Ranking minibinder variants against an Actinomycetes PKD domain-containing protein

A loop tryptophan was the most distinctive residue of this site on the target, a PKD domain-containing protein from Actinomycetes. The binder was an 89-residue minibinder. All structures and binding effects here were computed, and none was measured.

Target sequence: MPIHSDNGGRGLRHAHTNFFTPAEQITEVKTIAGVETLMRLTPVEFRWDFGDGTTRVTTTPGASAPKFNTKTATSHIYDETGRYEVTLTIVYIGETSDDGGRTWVLEPDTIQIESDPLQADIFRTVTRNVADDCVENPSAWGCGAPGEDSDPAG

Starting binder: DPPTIIIDGKKYTVVTLVGPLSDIVKKYAKNRKKLFEKLKITLERLLGEMKGIYPGKNLIIILLDTNGKVLFSYKYDKKTKTMEVKLFQ

Structure prediction before any mutation:
């Protein structure tokens, strides 16, 4: 089950990074002891590990929120620039029907499914003087010199 | 307020980003083409967020590693919706 983020896991420090999953009810048909049985799994709990020591449990899979810095039930704020591994465990309840879906019997055990991890790359903005950029990188925009990897200009 | 510069009569808002790029830079240190491909994709994806923060602006986005070395920059023109890229060493 994948984890999605609106910008592929790239975010800014101190801003909300939104995570969500497309998890939905799964329905299957199986033959058990000669009887056609409908089985359905319903996601009921989402256990997030944001990779920075923070975890959260939600009852919603979340949803896309493409506007920057949008707080959602499944968004997270990282306090530091870094690369984080985000993981998700989804808890499903199971039900079966031997009568074509007219009645459903709750199975006693839940099923937990772990996601593939999503890499979150968290950036920060800095204030930087354009003139300082030109000293280090003379080919930078607005510096007037072509870019070189040569020795510093005298 | 982020700094601005003027290039060819157009005003650009300059946004400098620092990110977790040291491992990628080390991994592709001997393959400049691959390093460029990885950094360009990252900046292009962040451009959408920067357009949200600075709507209606021409943008220059500068990408630094955690040591402050300039790796890469984009120059985005809001009117033509075109971008140019420079890779630094």
């Amino acid at each position: 089950m994948p984890i999605h983020s609106d910008n592929g896991g790239r975010g800014l420090r101190h801003a909300h990074t939104n995570f969500f999953t497309p998890a939905e009810q799964i329905t299957e048909v199986k033959t058990i002891a000669g009887v056609e049985t409908l089985m359905r799994l319903t996601p009921v709990e989402f256990r997030w590990d944001f990779g920075d020591g923070t975890t959260r449990v939600t009852t919603t899979p979340g949803a896309s929120a493409p506007k920057f810095n949008t707080k959602t039930a499944t968004s997270h704020i990282y306090d530091e620039t870094g690369r984080y591994e985000v993981t998700l465990t989804i808890v499903y309840i199971g039900e079966t029907s031997d009568d074509g879906g007219r009645t459903w019997v709750l199975e006693p055990d839940t099923i937990q499914i772990e996601s593939d991890p999503l890499q979150a790359d968290i950036f920060r903005t800095v204030t930087r003087n354009v003139a300082d950029d030109c000293v280090e990188n003379p080919s930078a925009w607005g510096c007037g010199a072509p870019g070189e990897d040569s020795d510093p200009a005298g | 307020d982020p700094p601005t510069i003027i290039i060819d009569g157009k005003k650009y808002t300059v946004v400098t980003l620092v990110g977790p790029l040291s491992d990628i830079v080390k991994k592709y240190a001997k393959n400049r083409k691959k390093l460029f491909e990885k950094l360009k994709i990252t900046l292009e994806r962040l451009l959408g967020e920067m357009k949200g923060i600075y709507p209606g602006k021409n943008l220059i986005i500068i990408l630094l590693d955690t040591n402050g070395k300039v790796l890469f920059s984009y120059k985005y023109d809001k009117k033509t919706k075109t971008m140019e890229v420079k890779l630094f060493q």

In the starting model, the binder's sheet lay against that tryptophan, target Trp141. Binder Thr16 and Val18 made backbone hydrogen bonds with target Val126 and Arg124, while the binder's second helix ran past target Phe123, Arg10, Asn7 and Phe68. Each variant was compared with the reference, meaning the best design up to that point.

1. Under p.Pro3Tyr/p.Ile5Met/p.Gly19Trp, predicted affinity fell sharply. Binder Pro3 and Ile5 had rested on target Val130, with Ile5 also reaching Trp141, while binder loop residue Gly19 grazed target Thr81, Ile122 and Phe123. The variant gave no reliable pose. Crowding by the new rings was plausible, but no single mutation could be blamed.

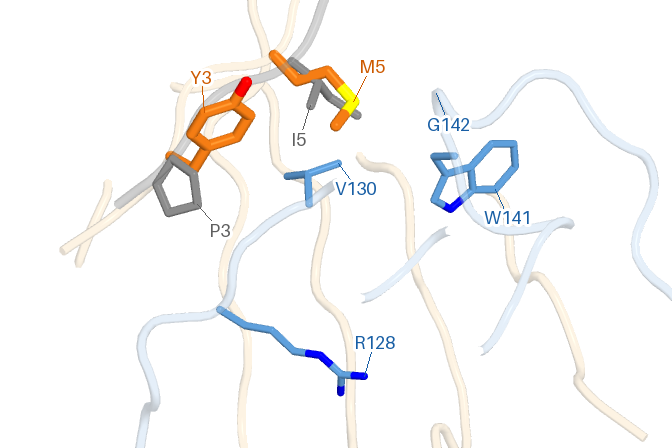
Binder p.Pro3Tyr/p.Ile5Met overlaid on the reference pose, with old side chains gray, new ones orange, and target Arg128, Val130, Trp141 and Gly142 blue. Dashes in these pictures mark polar contacts in a single prediction; the text follows the consensus of the predictions, so the two can differ.

2. The computed effect of p.Leu17Met/p.Leu46Ile/p.Val70Leu on binding was strongly negative. The original binder residues had touched target Thr125, Phe123 and Asn137, respectively. All stayed hydrophobic, yet the complex could not be modelled with confidence, suggesting that shape mattered at one or more of these positions.

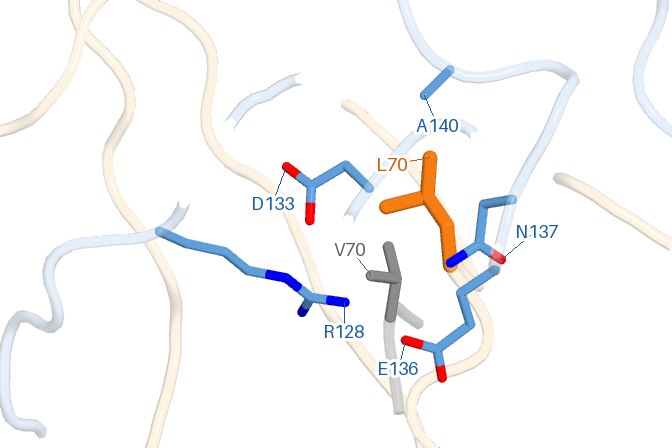
Binder p.Val70Leu overlaid on the reference pose, near target Arg128, Asp133 and Asn137.

3. The p.Pro3Phe/p.Ile24Trp/p.Lys86Leu variant was expected to bind far more weakly than the reference. Binder Pro3 had met target Val130, and binder Ile24 had no lasting partner. Binder Lys86 had lain against target Trp141 and hydrogen-bonded to the Ser139 backbone, a bond leucine cannot make. Without a trustworthy pose, the cause stayed unresolved.

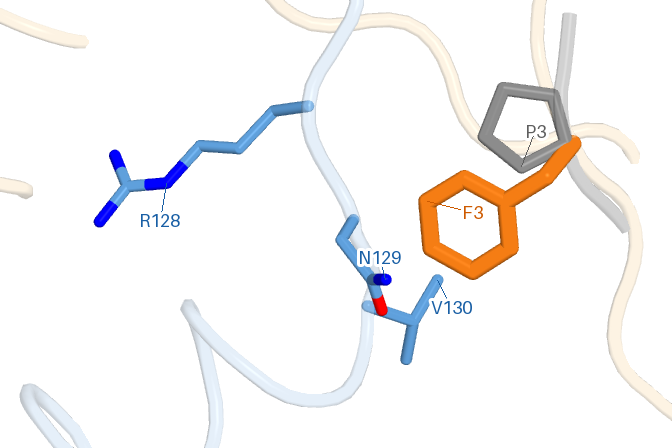
Binder p.Pro3Phe overlaid on the reference pose, near target Arg128, Asn129 and Val130.

4. The modelled effect of p.Gly52Gln on binding was highly favorable. Gly52, in the binder's second helix, had made no stable target contact. Glutamine lay against target Phe68 and hydrogen-bonded to its backbone, which probably explained the gain; replacing glycine may also have steadied the helix. A like-charge approach between binder Arg45 and target Arg10 disappeared too. This variant became the reference.

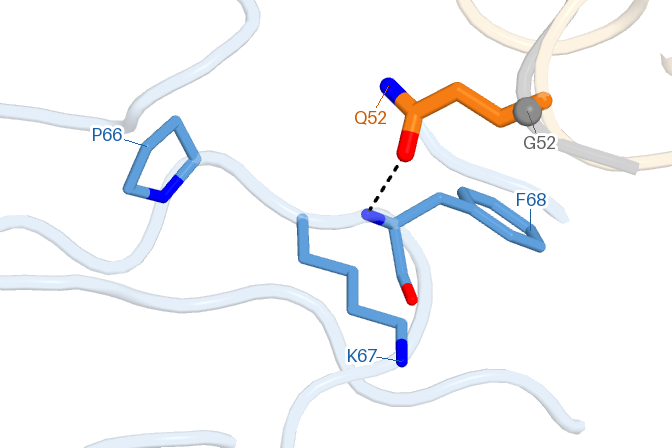
Binder p.Gly52Gln beside target Pro66, Lys67 and Phe68.

5. Under p.Val70Leu alone, predicted affinity hardly moved. In this reference, the binder's loop valine only brushed target Arg128, Asp133 and Asn137. Leucine settled against Asn137, but extra hydrocarbon on a polar side chain apparently offered little, and the mutation was not kept.

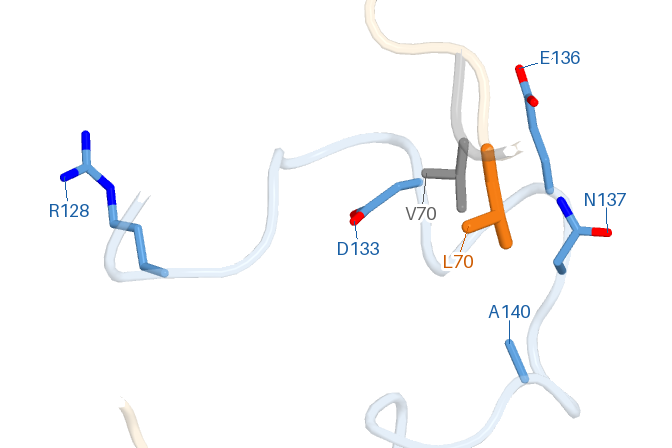
Binder p.Val70Leu beside target Arg128, Asp133 and Asn137.

6. The computed effect of p.Pro20Tyr on binding was severely negative. Binder Pro20, in the loop after the second strand, had nestled against target Gly82, Arg83, Asp121 and Phe123. With tyrosine, no convincing pose emerged. The larger ring may not have fitted, and the loop may have needed proline's rigidity.

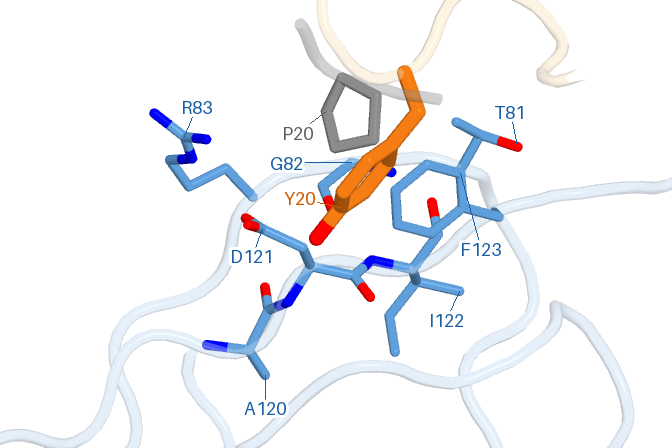
Binder p.Pro20Tyr overlaid on the reference pose, near target Gly82, Arg83, Asp121 and Phe123.

7. The p.Pro20Val/p.Phe88Trp variant was predicted to bind much more weakly than the reference. Binder Val20 retained target Gly82 and Arg83 but lost Asp121 and Phe123. At binder position 88, tryptophan traded target Asn137, Ser139 and Ala140 for Val135 and Pro138. The pose shifted, and binder Ile7, Ile60 and Lys75 came off target Trp141, so both ends of the interface seemed to suffer.

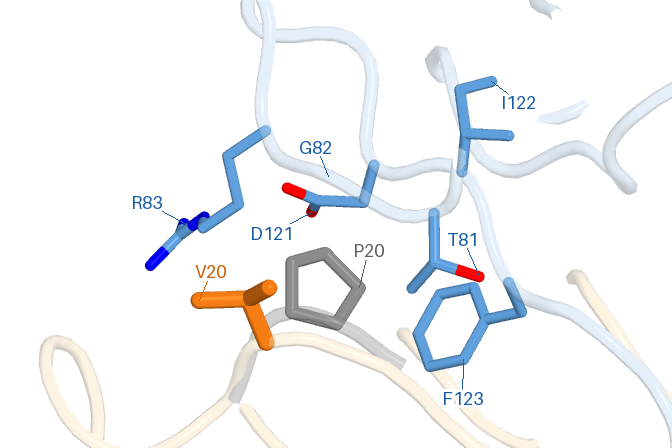
Binder p.Pro20Val beside target Gly82, Arg83, Asp121 and Phe123.

8. The modelled effect of p.Pro20His/p.Ile60Gly/p.Ser73Phe on binding was very detrimental. Besides replacing the proline, it removed the binder Ile60 side chain from target Trp141 and put a bulky ring where binder Ser73 had only skimmed that tryptophan. Any of these could have contributed, and no dependable pose was available to inspect.

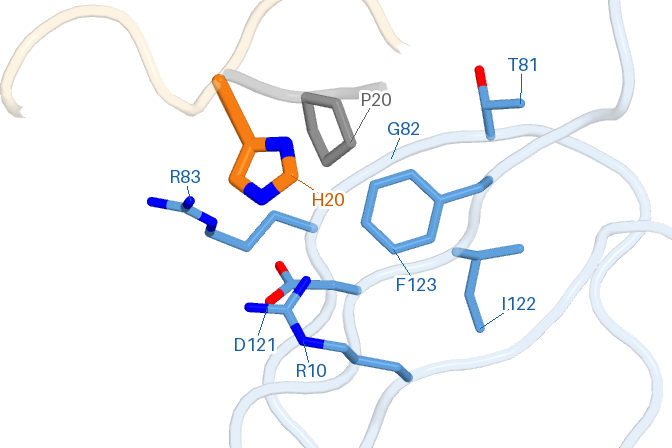
Binder p.Pro20His with target Gly82, Arg83, Asp121 and Phe123.

9. Under p.Pro20Thr/p.Lys33Val/p.Leu46Val, predicted affinity dropped steeply. Binder Pro20 and Leu46 had both touched target Phe123, whereas binder Lys33 had no regular partner. The variant could not be placed reliably. Losing proline may have sufficed, though the valines, which suit helices poorly, could also have unsettled the second helix.

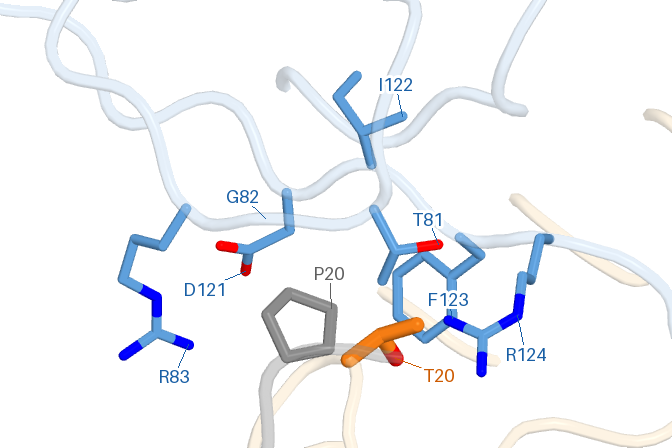
Binder p.Pro20Thr overlaid on the reference pose, near target Gly82, Arg83 and Phe123.

10. The computed effect of p.Ile53Arg/p.Ile60Trp on binding was strongly negative. Binder Ile53 had leaned on target Phe68, and binder Ile60 on target Trp141. No credible pose remained. Compact hydrophobic side chains perhaps suited these rings better than charge or added bulk, but neither mutation was tested alone.

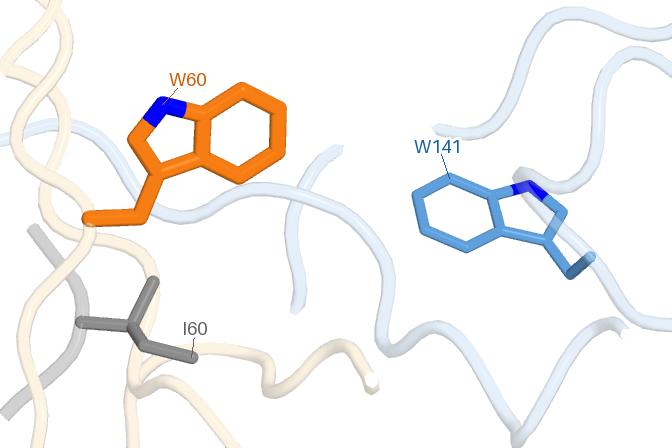
Binder p.Ile60Trp with target Trp141.

11. The p.Gly19Leu variant was expected to bind far less well than the reference. Binder Gly19 had only lightly touched target Thr81 and Phe123, yet leucine left the binder without a reliable placement. This loop probably lacked room for a large side chain, or needed backbone angles that favor glycine. Either would also fit the tryptophan in variant 1.

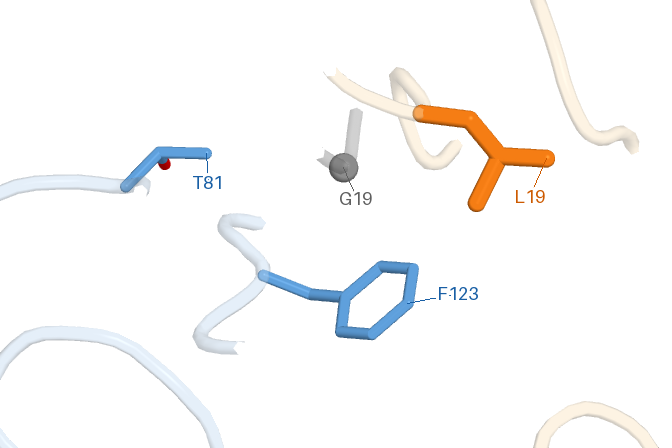
Binder p.Gly19Leu overlaid on the reference pose, near target Thr81 and Phe123.

12. The modelled effect of p.Arg32His on binding was detrimental. Neither residue at this position in the binder's second helix held a steady target contact. Binder Ile60 lost its packing against target Trp141, but the local contacts did not explain why.

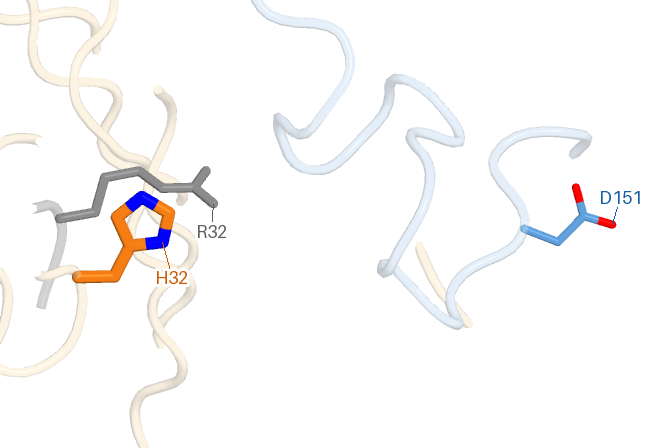
Binder p.Arg32His with target Asp151.

13. Under p.Leu17Lys/p.Arg32Gln/p.Thr42Ser, predicted affinity fell a long way. Binder Leu17 had rested on target Thr125, and binder Thr42 had touched target Phe123 and hydrogen-bonded to Arg10; binder Arg32 had no consistent partner. Burying a lysine beside the paired strands may have been costly, but the pose was too uncertain to tell.

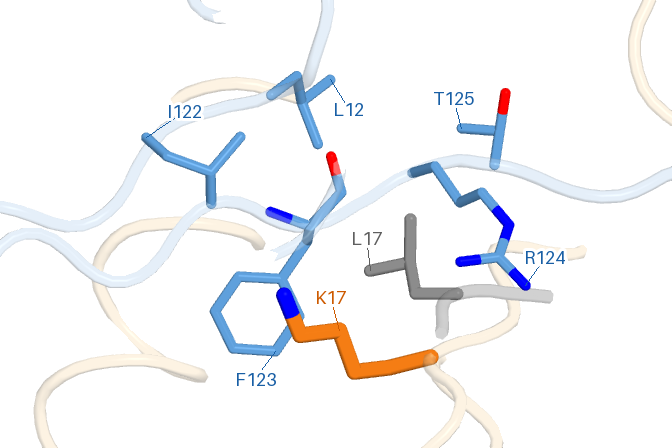
Binder p.Leu17Lys overlaid on the reference pose, near target Leu12, Phe123 and Thr125.

14. The computed effect of p.Arg45Asp/p.Glu49Ile/p.Leu64Glu on binding was positive. Binder Asp45 formed a salt bridge with target Arg10, where arginine had faced arginine. Binder Glu64 likewise turned simple packing against target Arg128 into a salt bridge. Binder Ile49 gave up glutamate's hydrogen bond to target Asn7 but added Leu12 to its packing against Asn7 and Phe68. As the pose shifted, binder Leu46 reached target Arg10, while binder Ile7 and Glu84 left target Trp141. Better charge matching and hydrophobic cover plausibly helped, and the whole set entered the reference.

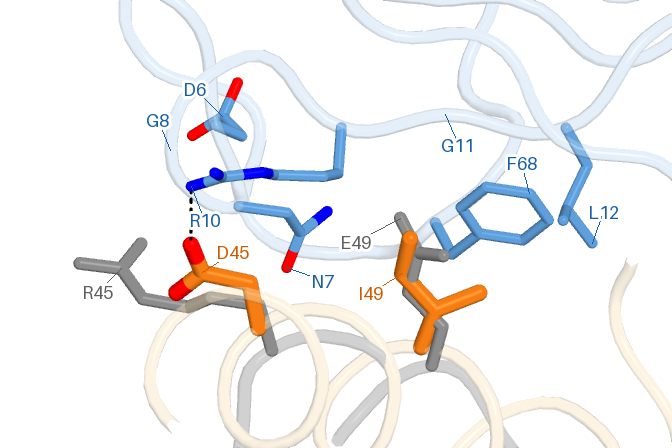
Binder p.Arg45Asp/p.Glu49Ile beside target Asn7, Arg10, Leu12 and Phe68.

15. The p.Leu21Arg/p.Asp23Thr/p.Leu46Phe variant was predicted to bind more weakly than the new reference. In the binder's first helix, Leu21 had covered target Phe123, whereas arginine merely grazed Arg83. Binder Thr23 gained a hydrogen bond to target Arg83, and binder Phe46 kept leucine's partners, target Arg10 and Phe123. The pose moved, giving binder Arg32 a salt bridge with target Asp149 but parting binder Ile49 from target Leu12. The new polar contacts apparently did not repay the lost hydrophobic packing.

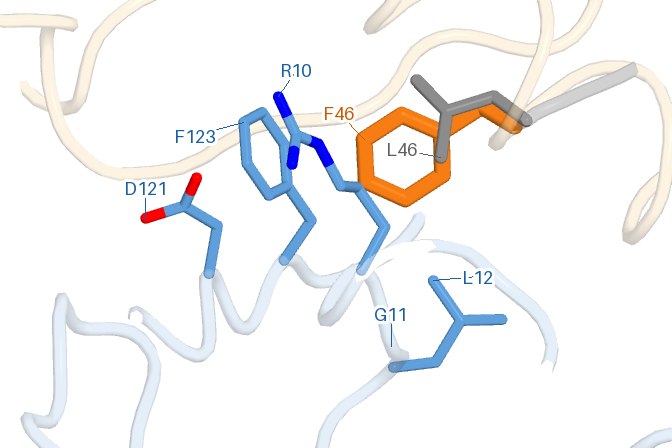
Binder p.Leu46Phe beside target Arg10, Leu12 and Phe123.

16. The modelled effect of p.Lys86Ser on binding was essentially neutral. In this reference, Lys86 on the binder's fifth strand had no persistent target contact, and serine made none either. There was seemingly little to lose, and lysine was retained.

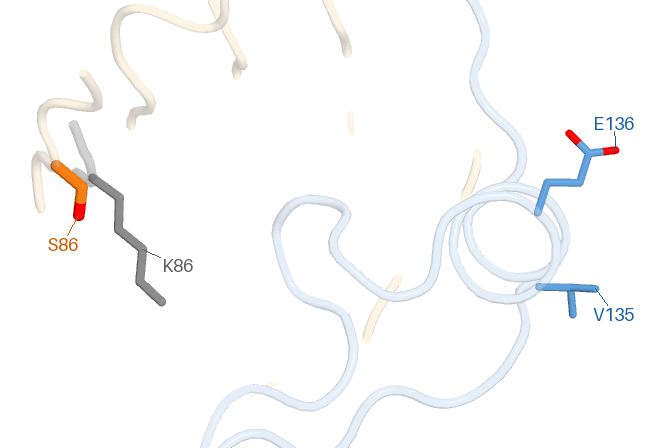
Binder p.Lys86Ser with target Val135 and Glu136.

17. Under p.Thr42Ile/p.Tyr74Gly, predicted affinity rose. Binder Ile42 lost threonine's hydrogen bond to target Arg10 but still lay against Arg10 and Phe123. In the binder's fourth strand, Tyr74 had lacked a stable partner, and glycine just brushed target Trp141. Elsewhere, binder Ile7 gained packing against target Trp141 and Gly142, and binder Leu17 against target Phe123. Isoleucine may have suited the aromatic patch, or removing tyrosine may have let the sheet settle. Both were carried forward.

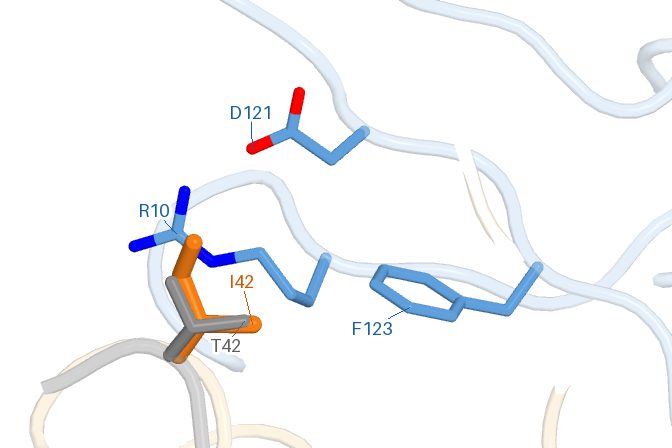
Binder p.Thr42Ile beside target Arg10, Asp121 and Phe123.

18. The computed effect of p.Ile49Thr/p.Glu64Trp on binding was negative. Binder Thr49 hydrogen-bonded to target Asn7 and kept Phe68 but lost Leu12. Binder Trp64 lay on target Arg128 and Glu136 in place of the Arg128 salt bridge. Binder Leu17 and Leu46 also lost target Phe123 and Arg10, respectively. This supported the reading of variant 14 without separating the positions.

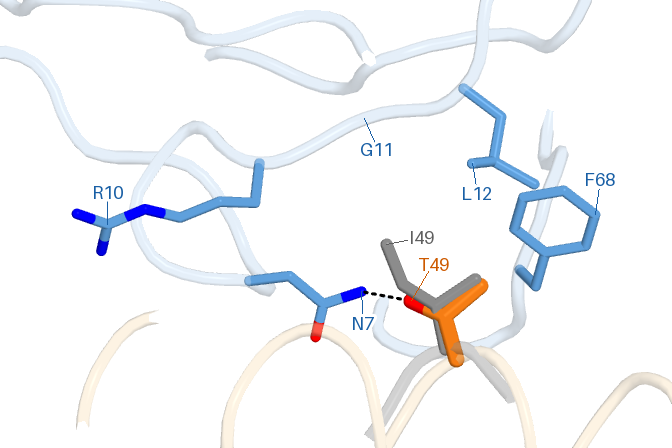
Binder p.Ile49Thr beside target Asn7, Leu12 and Phe68.

Variant 17 was the best overall, carrying p.Thr42Ile/p.Arg45Asp/p.Glu49Ile/p.Gly52Gln/p.Leu64Glu/p.Tyr74Gly. It had a confidently modelled interface and was predicted to bind far better than the start.

Final binder: DPPTIIIDGKKYTVVTLVGPLSDIVKKYAKNRKKLFEKLKIILEDLLGIMKQIYPGKNLIIILEDTNGKVLFSGKYDKKTKTMEVKLFQ

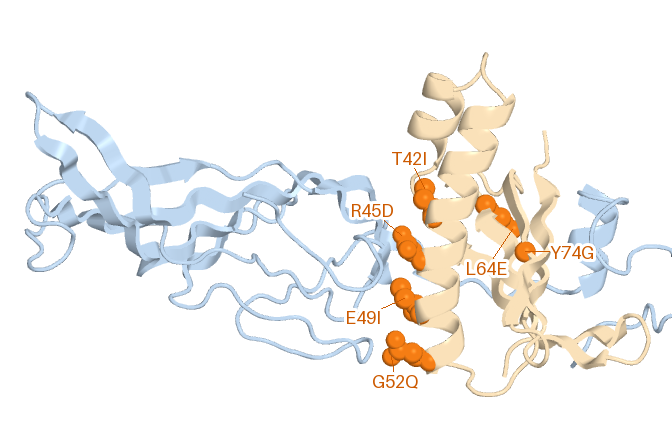
The final complex, with the target pale blue, the binder pale orange and side chains that differ from the start as orange spheres.

For this target, the predictions favored a binder that paired its backbone at positions 16 and 18 with target Val126 and Arg124, followed by binder Gly19 and Pro20. They favored aliphatic side chains at binder positions 17, 21, 42 and 46 around target Phe123, and binder Ile49, Met50 and Ile53 over the patch formed by target Leu12 and Phe68. Binder Ile7 and Ile60 helped cover target Trp141.

Among polar residues, the predictions favored binder Gln52, the only gain isolated by a single mutation, which in the final model hydrogen-bonded to the backbone of target Pro66 and Phe68. Acids at binder positions 45 and 64, facing target Arg10 and Arg128, were favored as part of a set. The clearest things to avoid were bulk at binder position 19 and replacement of Pro20. Combined variants also argued, less directly, against putting positive charge at binder positions 17, 21 or 53, or pulling the sheet away from target Trp141.